Scientist: The starting design is a nanobody against an RNA polymerase sigma subunit from the Bacteroidota/Chlorobiota group, with both chains numbered sequentially. How does it sit?

Target: MNIMKNTELSKDRLFLDEIYIHHKYFLNVARKMTMNEFDAENLLQDTFIRAYRFLDSFEPGSNAKAWTYRIMKNLFINFNRKKQAHPCYSLDTITHEPHTEEGESRLKYFEIVRIIESIKDDYRQVIVLFHLQEFSLIEISKKLNWPLGTVKSRLHRARKEFRKVFEETT

Starting design: EVQLQASGGGLVQAGGSLRLSCAASRSISGPIAEGWYRQAPGKQRELVASILSFGYTNYPDSVKGRFAISRDNAENTVYLQMNSLKPEDTAVYYCNTLLLSGRDFWGQGTQVTVSS

In silico complex, binder last:
């Protein structure tokens, strides 16, 4: 395994752990900004694609939500400025070709999203709570109202499923 | 614990106006978005007005030009002015405040009924 593949795996893990975990939160923010479900989904996708592209500039241990929100806010402001100048302008028109840096980040983003969406909801919830938000197994048991043994078994299965799908796509 | 109290609903004839109020029990630090939602019987809840931390307001096409959201920071209150009301605006209206931390707060619903 070369250094480029190891760097990409670490970047993909960091993106999942720090940025994508906030997907539902930022979709809610995008809905409030755009008042249009189609535009909200596009704004969210563009935000996360840009976050992935510039993830090297994110300082680990800093406020990931604030960093990501700044990206979304700037994209939204630019969208409104361009929409005023070109009334038929939409967020779709900022989609880029796959062979550019933004295009490559777009492809990696969708690959990661497909992996996450392929995991059963219960398993995804447990991975997020345990690995990303650092809840203890007891706290997860209380939060989800699941027996502790169920939390443990679903976390074990979720890790296996995530690793299997991730290795198949890399 | 912050509590939101929505009020100002009632019965009004088509073409009429109402002003909804959403008062917070104490000052809220760090909101990024505040909004009004409505839910008619048998329908999904929909966002009808938003005001962002940087002053932007937005509305769906169904109410644009008729509804106006505003904020009074001194009173910890967000308002929804609803004009030219139609029977299809009949719903329970809820206010919401979203923080950067991910916490959000919801008010109790206030019923708006628009008669023809």
């Amino acid at each position: 395994m070369n250094i480029m593949k190891n760097t990409e795996l670490s970047k993909d893990r960091l993106f999942l752990d720090e940025i994508y975990i906030h997907h539902k939160y930022f979709l809610n923010v995008a809905r409030k900004m755009t008042m249009n479900e189609f535009d909200a989904e596009n704004l969210l996708q563009d935000t996360f694609i840009r976050a992935y592209r510039f993830l090297d500039s994110f300082e680990p241990g800093s406020n990931a939500k604030a960093w990501t929100y700044r990206i979304m806010k700037n994209l939204f402001i630019n969208f409104n400025r361009k929409k005023q100048a070109h009334p038929c302008y939409s967020l779709d028109t900022i989609t880029h070709e796959p062979h550019t840096e933004e295009g490559e980040s777009r492809l990696k983003y969708f690959e990661i999203v497909r992996i996450i969406e392929s995991i059963k909801d219960d398993y995804r919830q447990v991975i997020v709570l345990f690995h990303l938000q650092e809840f203890s197994l007891i706290e997860i048991s209380k939060k989800l109202n699941w027996p502790l043994g169920t939390v443990k078994s679903r976390l074990h299965r979720a890790r296996k499923e995530f690793r299997k799908v991730f290795e198949e796509t890399t | 614990e912050v509590q939101l109290q929505a009020s100002g609903g009632g019965l009004v004839q088509a073409g009429g106006s109402l002003r909804l109020s959403c008062a917070a029990s104490r000052s809220i630090s760090g909101p990024i978005a505040e909004g009004w939602y409505r839910q008619a019987p048998g329908k999904q809840r929909e966002l009808v007005a938003s005001i962002l931390s940087f002053g932007y307001t937005n509305y769906p096409d169904s109410v644009k030009g008729r509804f106006a959201i505003s904020r009074d920071n001194a009173e910890n209150t967000v308002y929804l002015q609803m004009n030219s009301l139609k029977p299809e605006d009949t719903a329970v209206y809820y206010c919401n405040t979203l923080l950067l931390s991910g916490r959000d707060f919801w008010g109790q619903g206030t019923q708006v009924t628009v008669s023809s």

Colleague: It rests on a mostly helical surface. Binder Tyr37, Ser50 and Asn96 hydrogen-bond to target Lys32, CDR2 covers target Met33 and Phe76, and the CDR3 backbone bonds to target Tyr25 and Lys65. All structures and binding effects here are computed estimates, not measurements.

Scientist: Rate p.Asn58Gln in CDR2: helps, hurts, or neutral?

Colleague: It is predicted to hurt. Binder Asn58 hydrogen-bonds to the backbone of target Met33 and packs against Met35. The variant has no reliable pose. Perhaps the longer amide misses that bond and nothing here compensates.

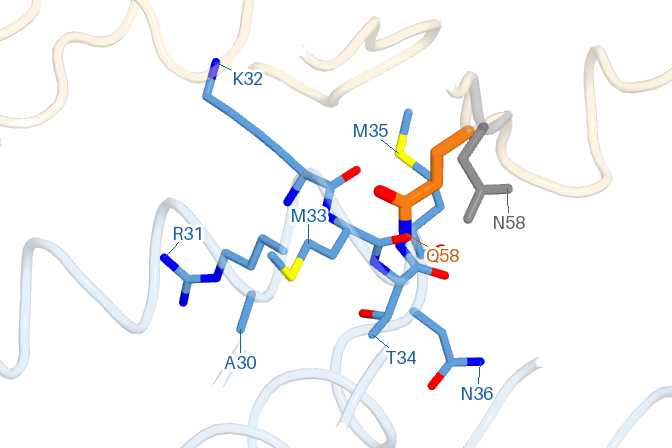
Binder p.Asn58Gln on the earlier pose near target Met33 and Met35, with the old side chain gray, the new orange and target residues blue. In every panel, a dashed line is a polar contact in that particular model; the text counts only contacts that most of the models share.

Scientist: Is p.Ile32Leu with p.Gly35Trp, both in CDR1, a downgrade from the parent sequence, our best so far?

Colleague: Yes, a large predicted downgrade. Binder Ile32 lies against target Val29 and Tyr69, while Gly35 makes no lasting contact. The variant's placement is uncertain. Tryptophan could crowd the space around glycine, but either substitution might be responsible.

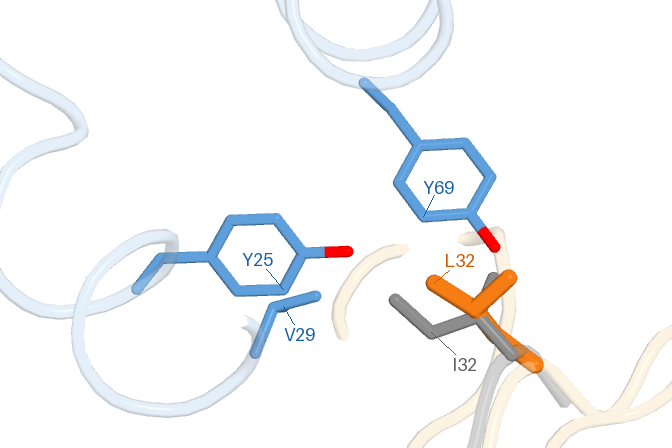
Binder p.Ile32Leu on the earlier pose, with target Tyr25, Val29 and Tyr69.

Scientist: Does binding survive p.Tyr56Lys intact?

Colleague: No, predicted binding weakens sharply. Binder Tyr56, in CDR2, leans on target Phe76 and Asn80, and with lysine no dependable pose emerges. A positive charge may be unwelcome on this lysine-rich face.

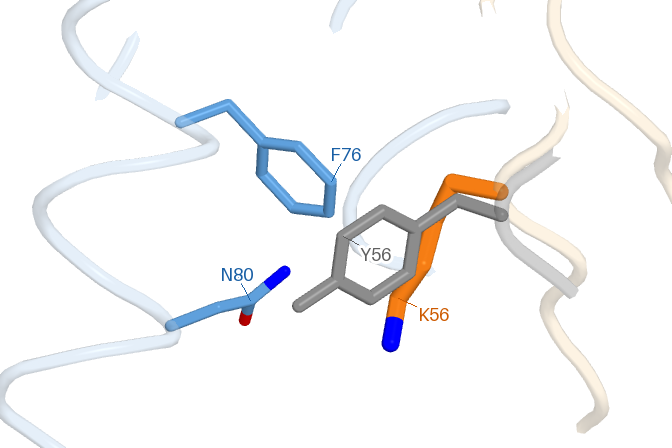
Binder p.Tyr56Lys with target Phe76 and Asn80.

Scientist: How do you rate p.Ile32Leu, p.Tyr56Gly, p.Leu100Tyr and p.Gly102Leu together?

Colleague: They hurt, in the prediction. Besides altering the contacts of binder Ile32 and Tyr56, they enlarge two CDR3 residues. Binder Leu100 fits against target Lys65, Ala66 and Tyr69, with its backbone bonded to Tyr25, and binder Gly102 grazes target Tyr25 and Lys65. Crowding is plausible, but the new pose is unresolved and no substitution can be singled out.

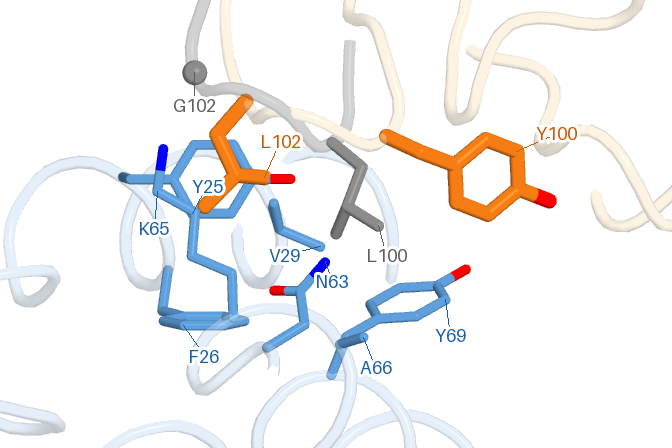
Binder p.Leu100Tyr and p.Gly102Leu on the earlier pose, with target Tyr25, Lys65, Ala66 and Tyr69.

Scientist: Should p.Asn58Gln with p.Asn96Glu be considered a downgrade?

Colleague: No, a predicted upgrade, and it becomes the parent sequence. At binder position 96, in CDR3, the hydrogen bond to target Lys32 becomes a salt bridge. Binder Gln58 gives up the backbone bond and packs against target Met33, Met35 and Phe76. Since glutamine alone fares worse, the gain probably comes from the charge pairing or from the combination.

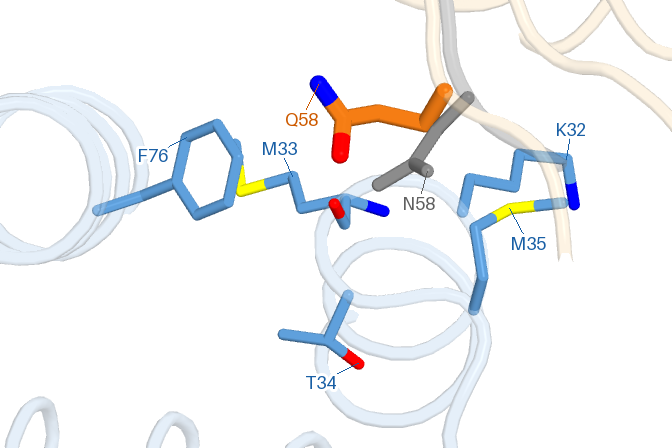
Binder p.Asn58Gln with target Lys32, Met33, Met35 and Phe76.

Scientist: Does binding hold up after p.Tyr59Leu and p.Leu98Ala?

Colleague: No, it is expected to weaken. Binder position 59 only brushes target Met35 either way. Binder Ala98 keeps leucine's contact with target Tyr25 but no longer reaches Lys32. Hydrogen bonds from binder Tyr37, Leu100 and Ser101 vanish, though binder Gly102 gains one to target Lys65 and binder Ile32 meets target Tyr25. Leu98 may brace CDR3, but its effect is not isolated.

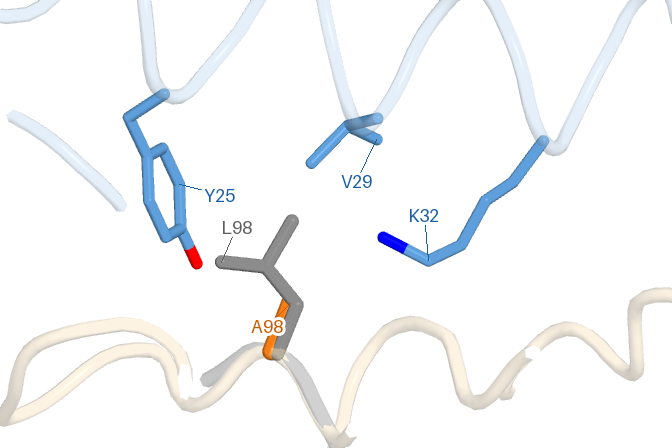
Binder p.Leu98Ala, the old binder overlaid on the new pose, with target Tyr25, Val29 and Lys32.

Scientist: Does p.Glu96Trp help, hurt, or do neither?

Colleague: It hurts the prediction badly. Binder Glu96 pairs with target Lys32, and the tryptophan variant cannot be placed with confidence. A bulky neutral ring cannot form that salt bridge and probably crowds the lysine.

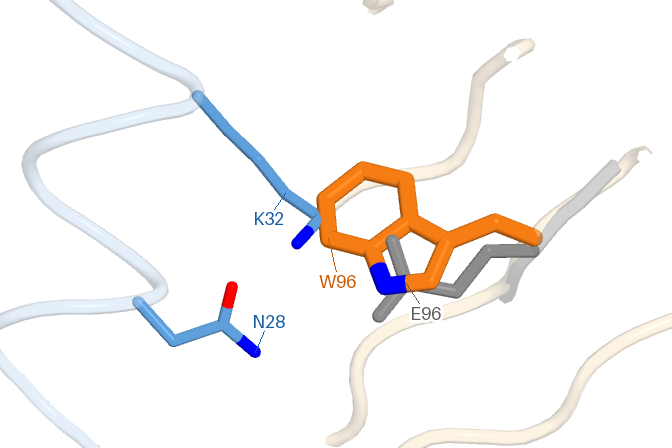
Binder p.Glu96Trp on the earlier pose, with target Asn28 and Lys32.

Scientist: Is p.Ile32Val a step down from the parent sequence?

Colleague: No, a predicted step up, and it carries forward. Binder Val32 keeps the contact with target Tyr69 and loses the one with Val29. That does not explain the gain, though a smaller branched side chain may let CDR1 settle more easily.

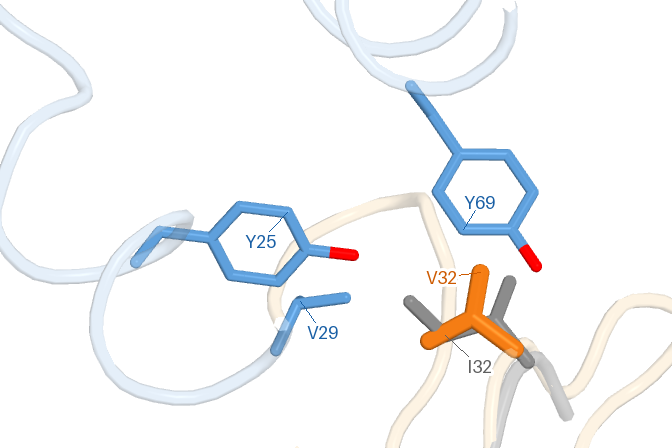
Binder p.Ile32Val with target Tyr25, Val29 and Tyr69.

Scientist: Does binding come through p.Glu96Asn intact?

Colleague: No, modelled binding weakens. The salt bridge to target Lys32 reverts to a hydrogen bond, and binder Leu52 stops packing against that lysine. This isolates binder position 96 and suggests that the negative charge itself matters.

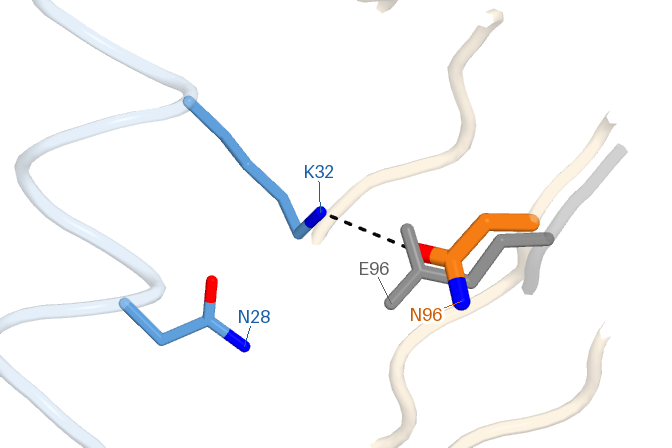
Binder p.Glu96Asn with target Asn28 and Lys32.

Scientist: What is your rating of p.Pro31Ile?

Colleague: It is predicted to help, and joins the parent sequence. Neither residue at this CDR1 position touches the target consistently, so contacts offer no explanation. Removing proline's backbone constraint might let the loop adjust.

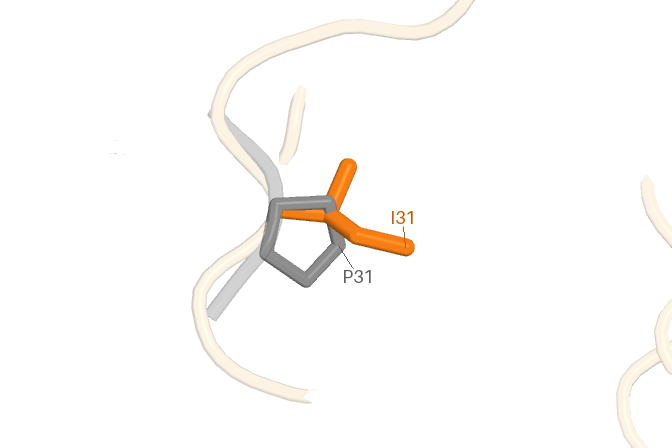
Binder p.Pro31Ile, with no target residue close enough to draw.

Scientist: Would p.Asp104His count as a downgrade?

Colleague: Yes, a steep one in the prediction. Binder Asp104, in CDR3, merely skims target Asn28, yet the variant has no trustworthy pose. So slight a contact cannot account for that. The aspartate may support the loop or complement the target's positive charges.

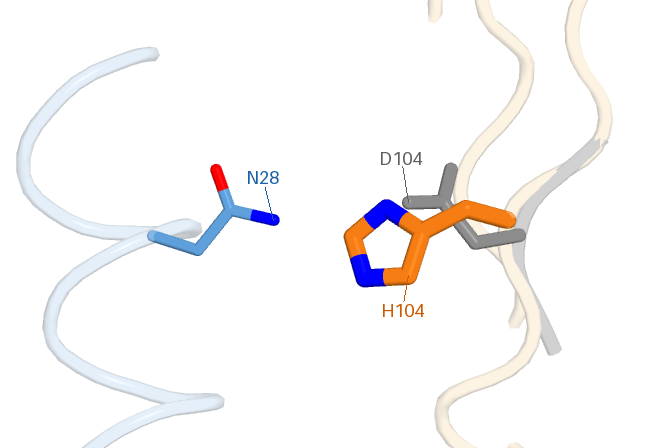
Binder p.Asp104His on the earlier pose, with target Asn28.

Scientist: Does binding survive p.Glu34Asp, p.Leu52Phe, p.Tyr56Ser and p.Thr57Lys together?

Colleague: Yes, predicted binding improves, and all four enter the parent sequence. Binder Phe52 keeps leucine's contacts with target Lys32 and Met33 and trades Phe76 for Val29. Binder Ser56 hardly reaches target Phe76, so tyrosine is dispensable in this setting. Binder positions 34 and 57 still make no steady contact. Binder Ala33 and Leu98 leave target Lys32, and binder Ser53 loses a hydrogen bond to target Tyr69. The new ring may fill the hydrophobic patch better, but the credit belongs to the set.

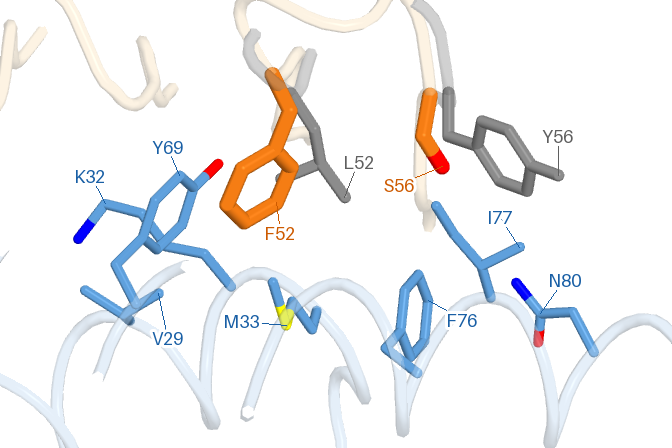
Binder p.Leu52Phe and p.Tyr56Ser with target Val29, Lys32, Met33, Phe76 and Asn80.

Scientist: Rate p.Ser101Asn: helpful, harmful, or neutral?

Colleague: Neutral, as predicted, so serine stays. Both binder residues hydrogen-bond to target Lys65 through their backbone, which is presumably why the side chain matters little.

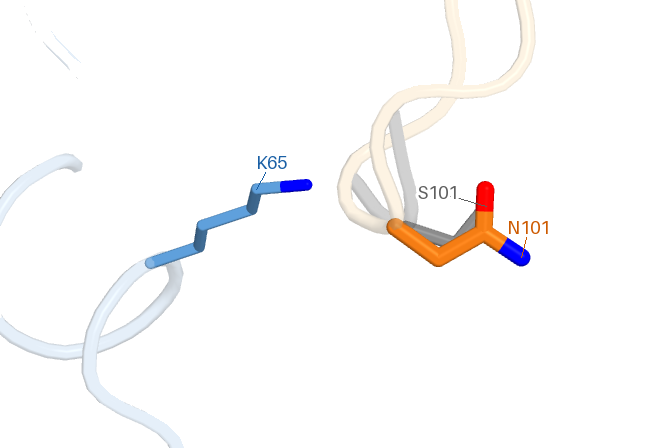
Binder p.Ser101Asn with target Lys65.

Scientist: Is the p.Phe54Gln design a downgrade from the parent sequence?

Colleague: Yes, a major predicted downgrade. Binder Phe54, in CDR2, nestles against target Met33, Lys73 and Ile77, whereas glutamine only grazes Tyr69 and Lys73. Binder Ala33 and Leu98 pick up target Lys32 and Asn28, respectively, but that apparently cannot replace a ring lying on a greasy surface.

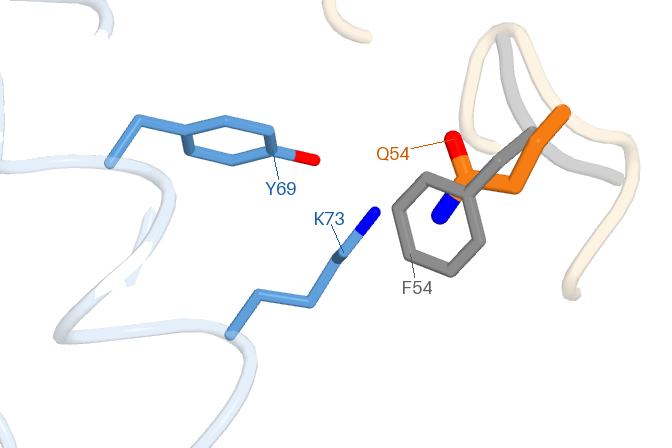
Binder p.Phe54Gln, the old binder overlaid on the new pose, with target Tyr69 and Lys73.

Scientist: Is binding preserved with p.Phe52Pro and p.Phe54Tyr?

Colleague: No, it is expected to weaken greatly. Binder Pro52 retains target Met33 but loses Val29 and Lys32. Binder Tyr54 retains target Lys73 and Ile77 but loses Met33. Binder Ala33 and Tyr37 gain packing on target Lys32, and binder Leu98 on target Asn28. Thinner cover of the hydrophobic patch is a likely cause, though proline could also distort CDR2, and the two substitutions cannot be separated.

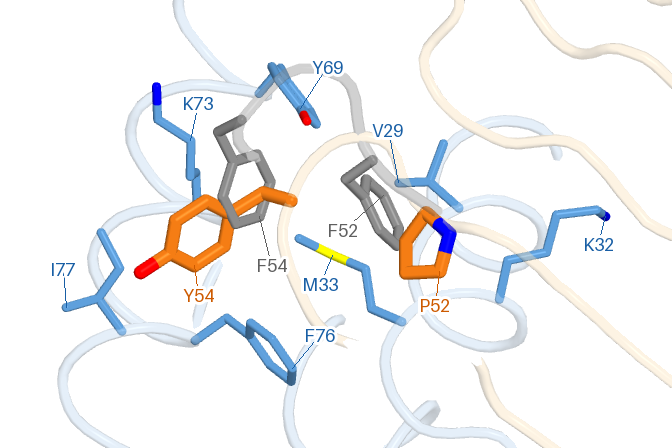
Binder p.Phe52Pro and p.Phe54Tyr with target Val29, Lys32, Met33, Lys73 and Ile77.

Scientist: Which design is best overall?

Colleague: The one carrying p.Pro31Ile, p.Ile32Val, p.Glu34Asp, p.Leu52Phe, p.Tyr56Ser, p.Thr57Lys, p.Asn58Gln and p.Asn96Glu. It is predicted to bind far better than the start, with a confidently modelled interface.

Final design: EVQLQASGGGLVQAGGSLRLSCAASRSISGIVADGWYRQAPGKQRELVASIFSFGSKQYPDSVKGRFAISRDNAENTVYLQMNSLKPEDTAVYYCETLLLSGRDFWGQGTQVTVSS

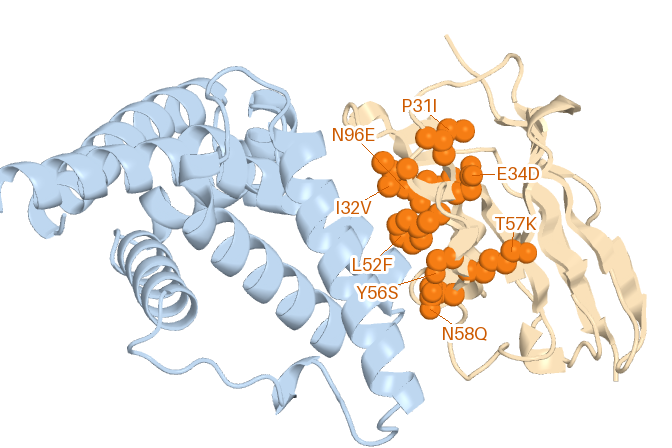
The final complex, target pale blue and binder pale orange, with side chains that differ from the start as orange spheres.

Scientist: What does this target want from a binder?

Colleague: The predictions favor an acidic partner for target Lys32, here binder Glu96, with hydrogen bonds from binder Tyr37 and Ser50 alongside. They favor hydrophobic rings over target Val29, Met33 and Ile77, supplied by binder Phe52 and Phe54, and a compact valine at binder position 32 against target Tyr69. Binder Leu47, Gln58 and Pro60 cover target Met35. In CDR3, binder Leu98 and Leu100 provide packing, while the backbone at 99 and 101 bonds to target Tyr25 and Lys65.

On the binder, the predictions argue against asparagine or tryptophan at 96, glutamine at 54, lysine at 56 and histidine at 104. Added bulk at 35, 100 or 102, alanine at 98, and proline at 52 with tyrosine at 54 also look unfavorable, though those appear only in combinations.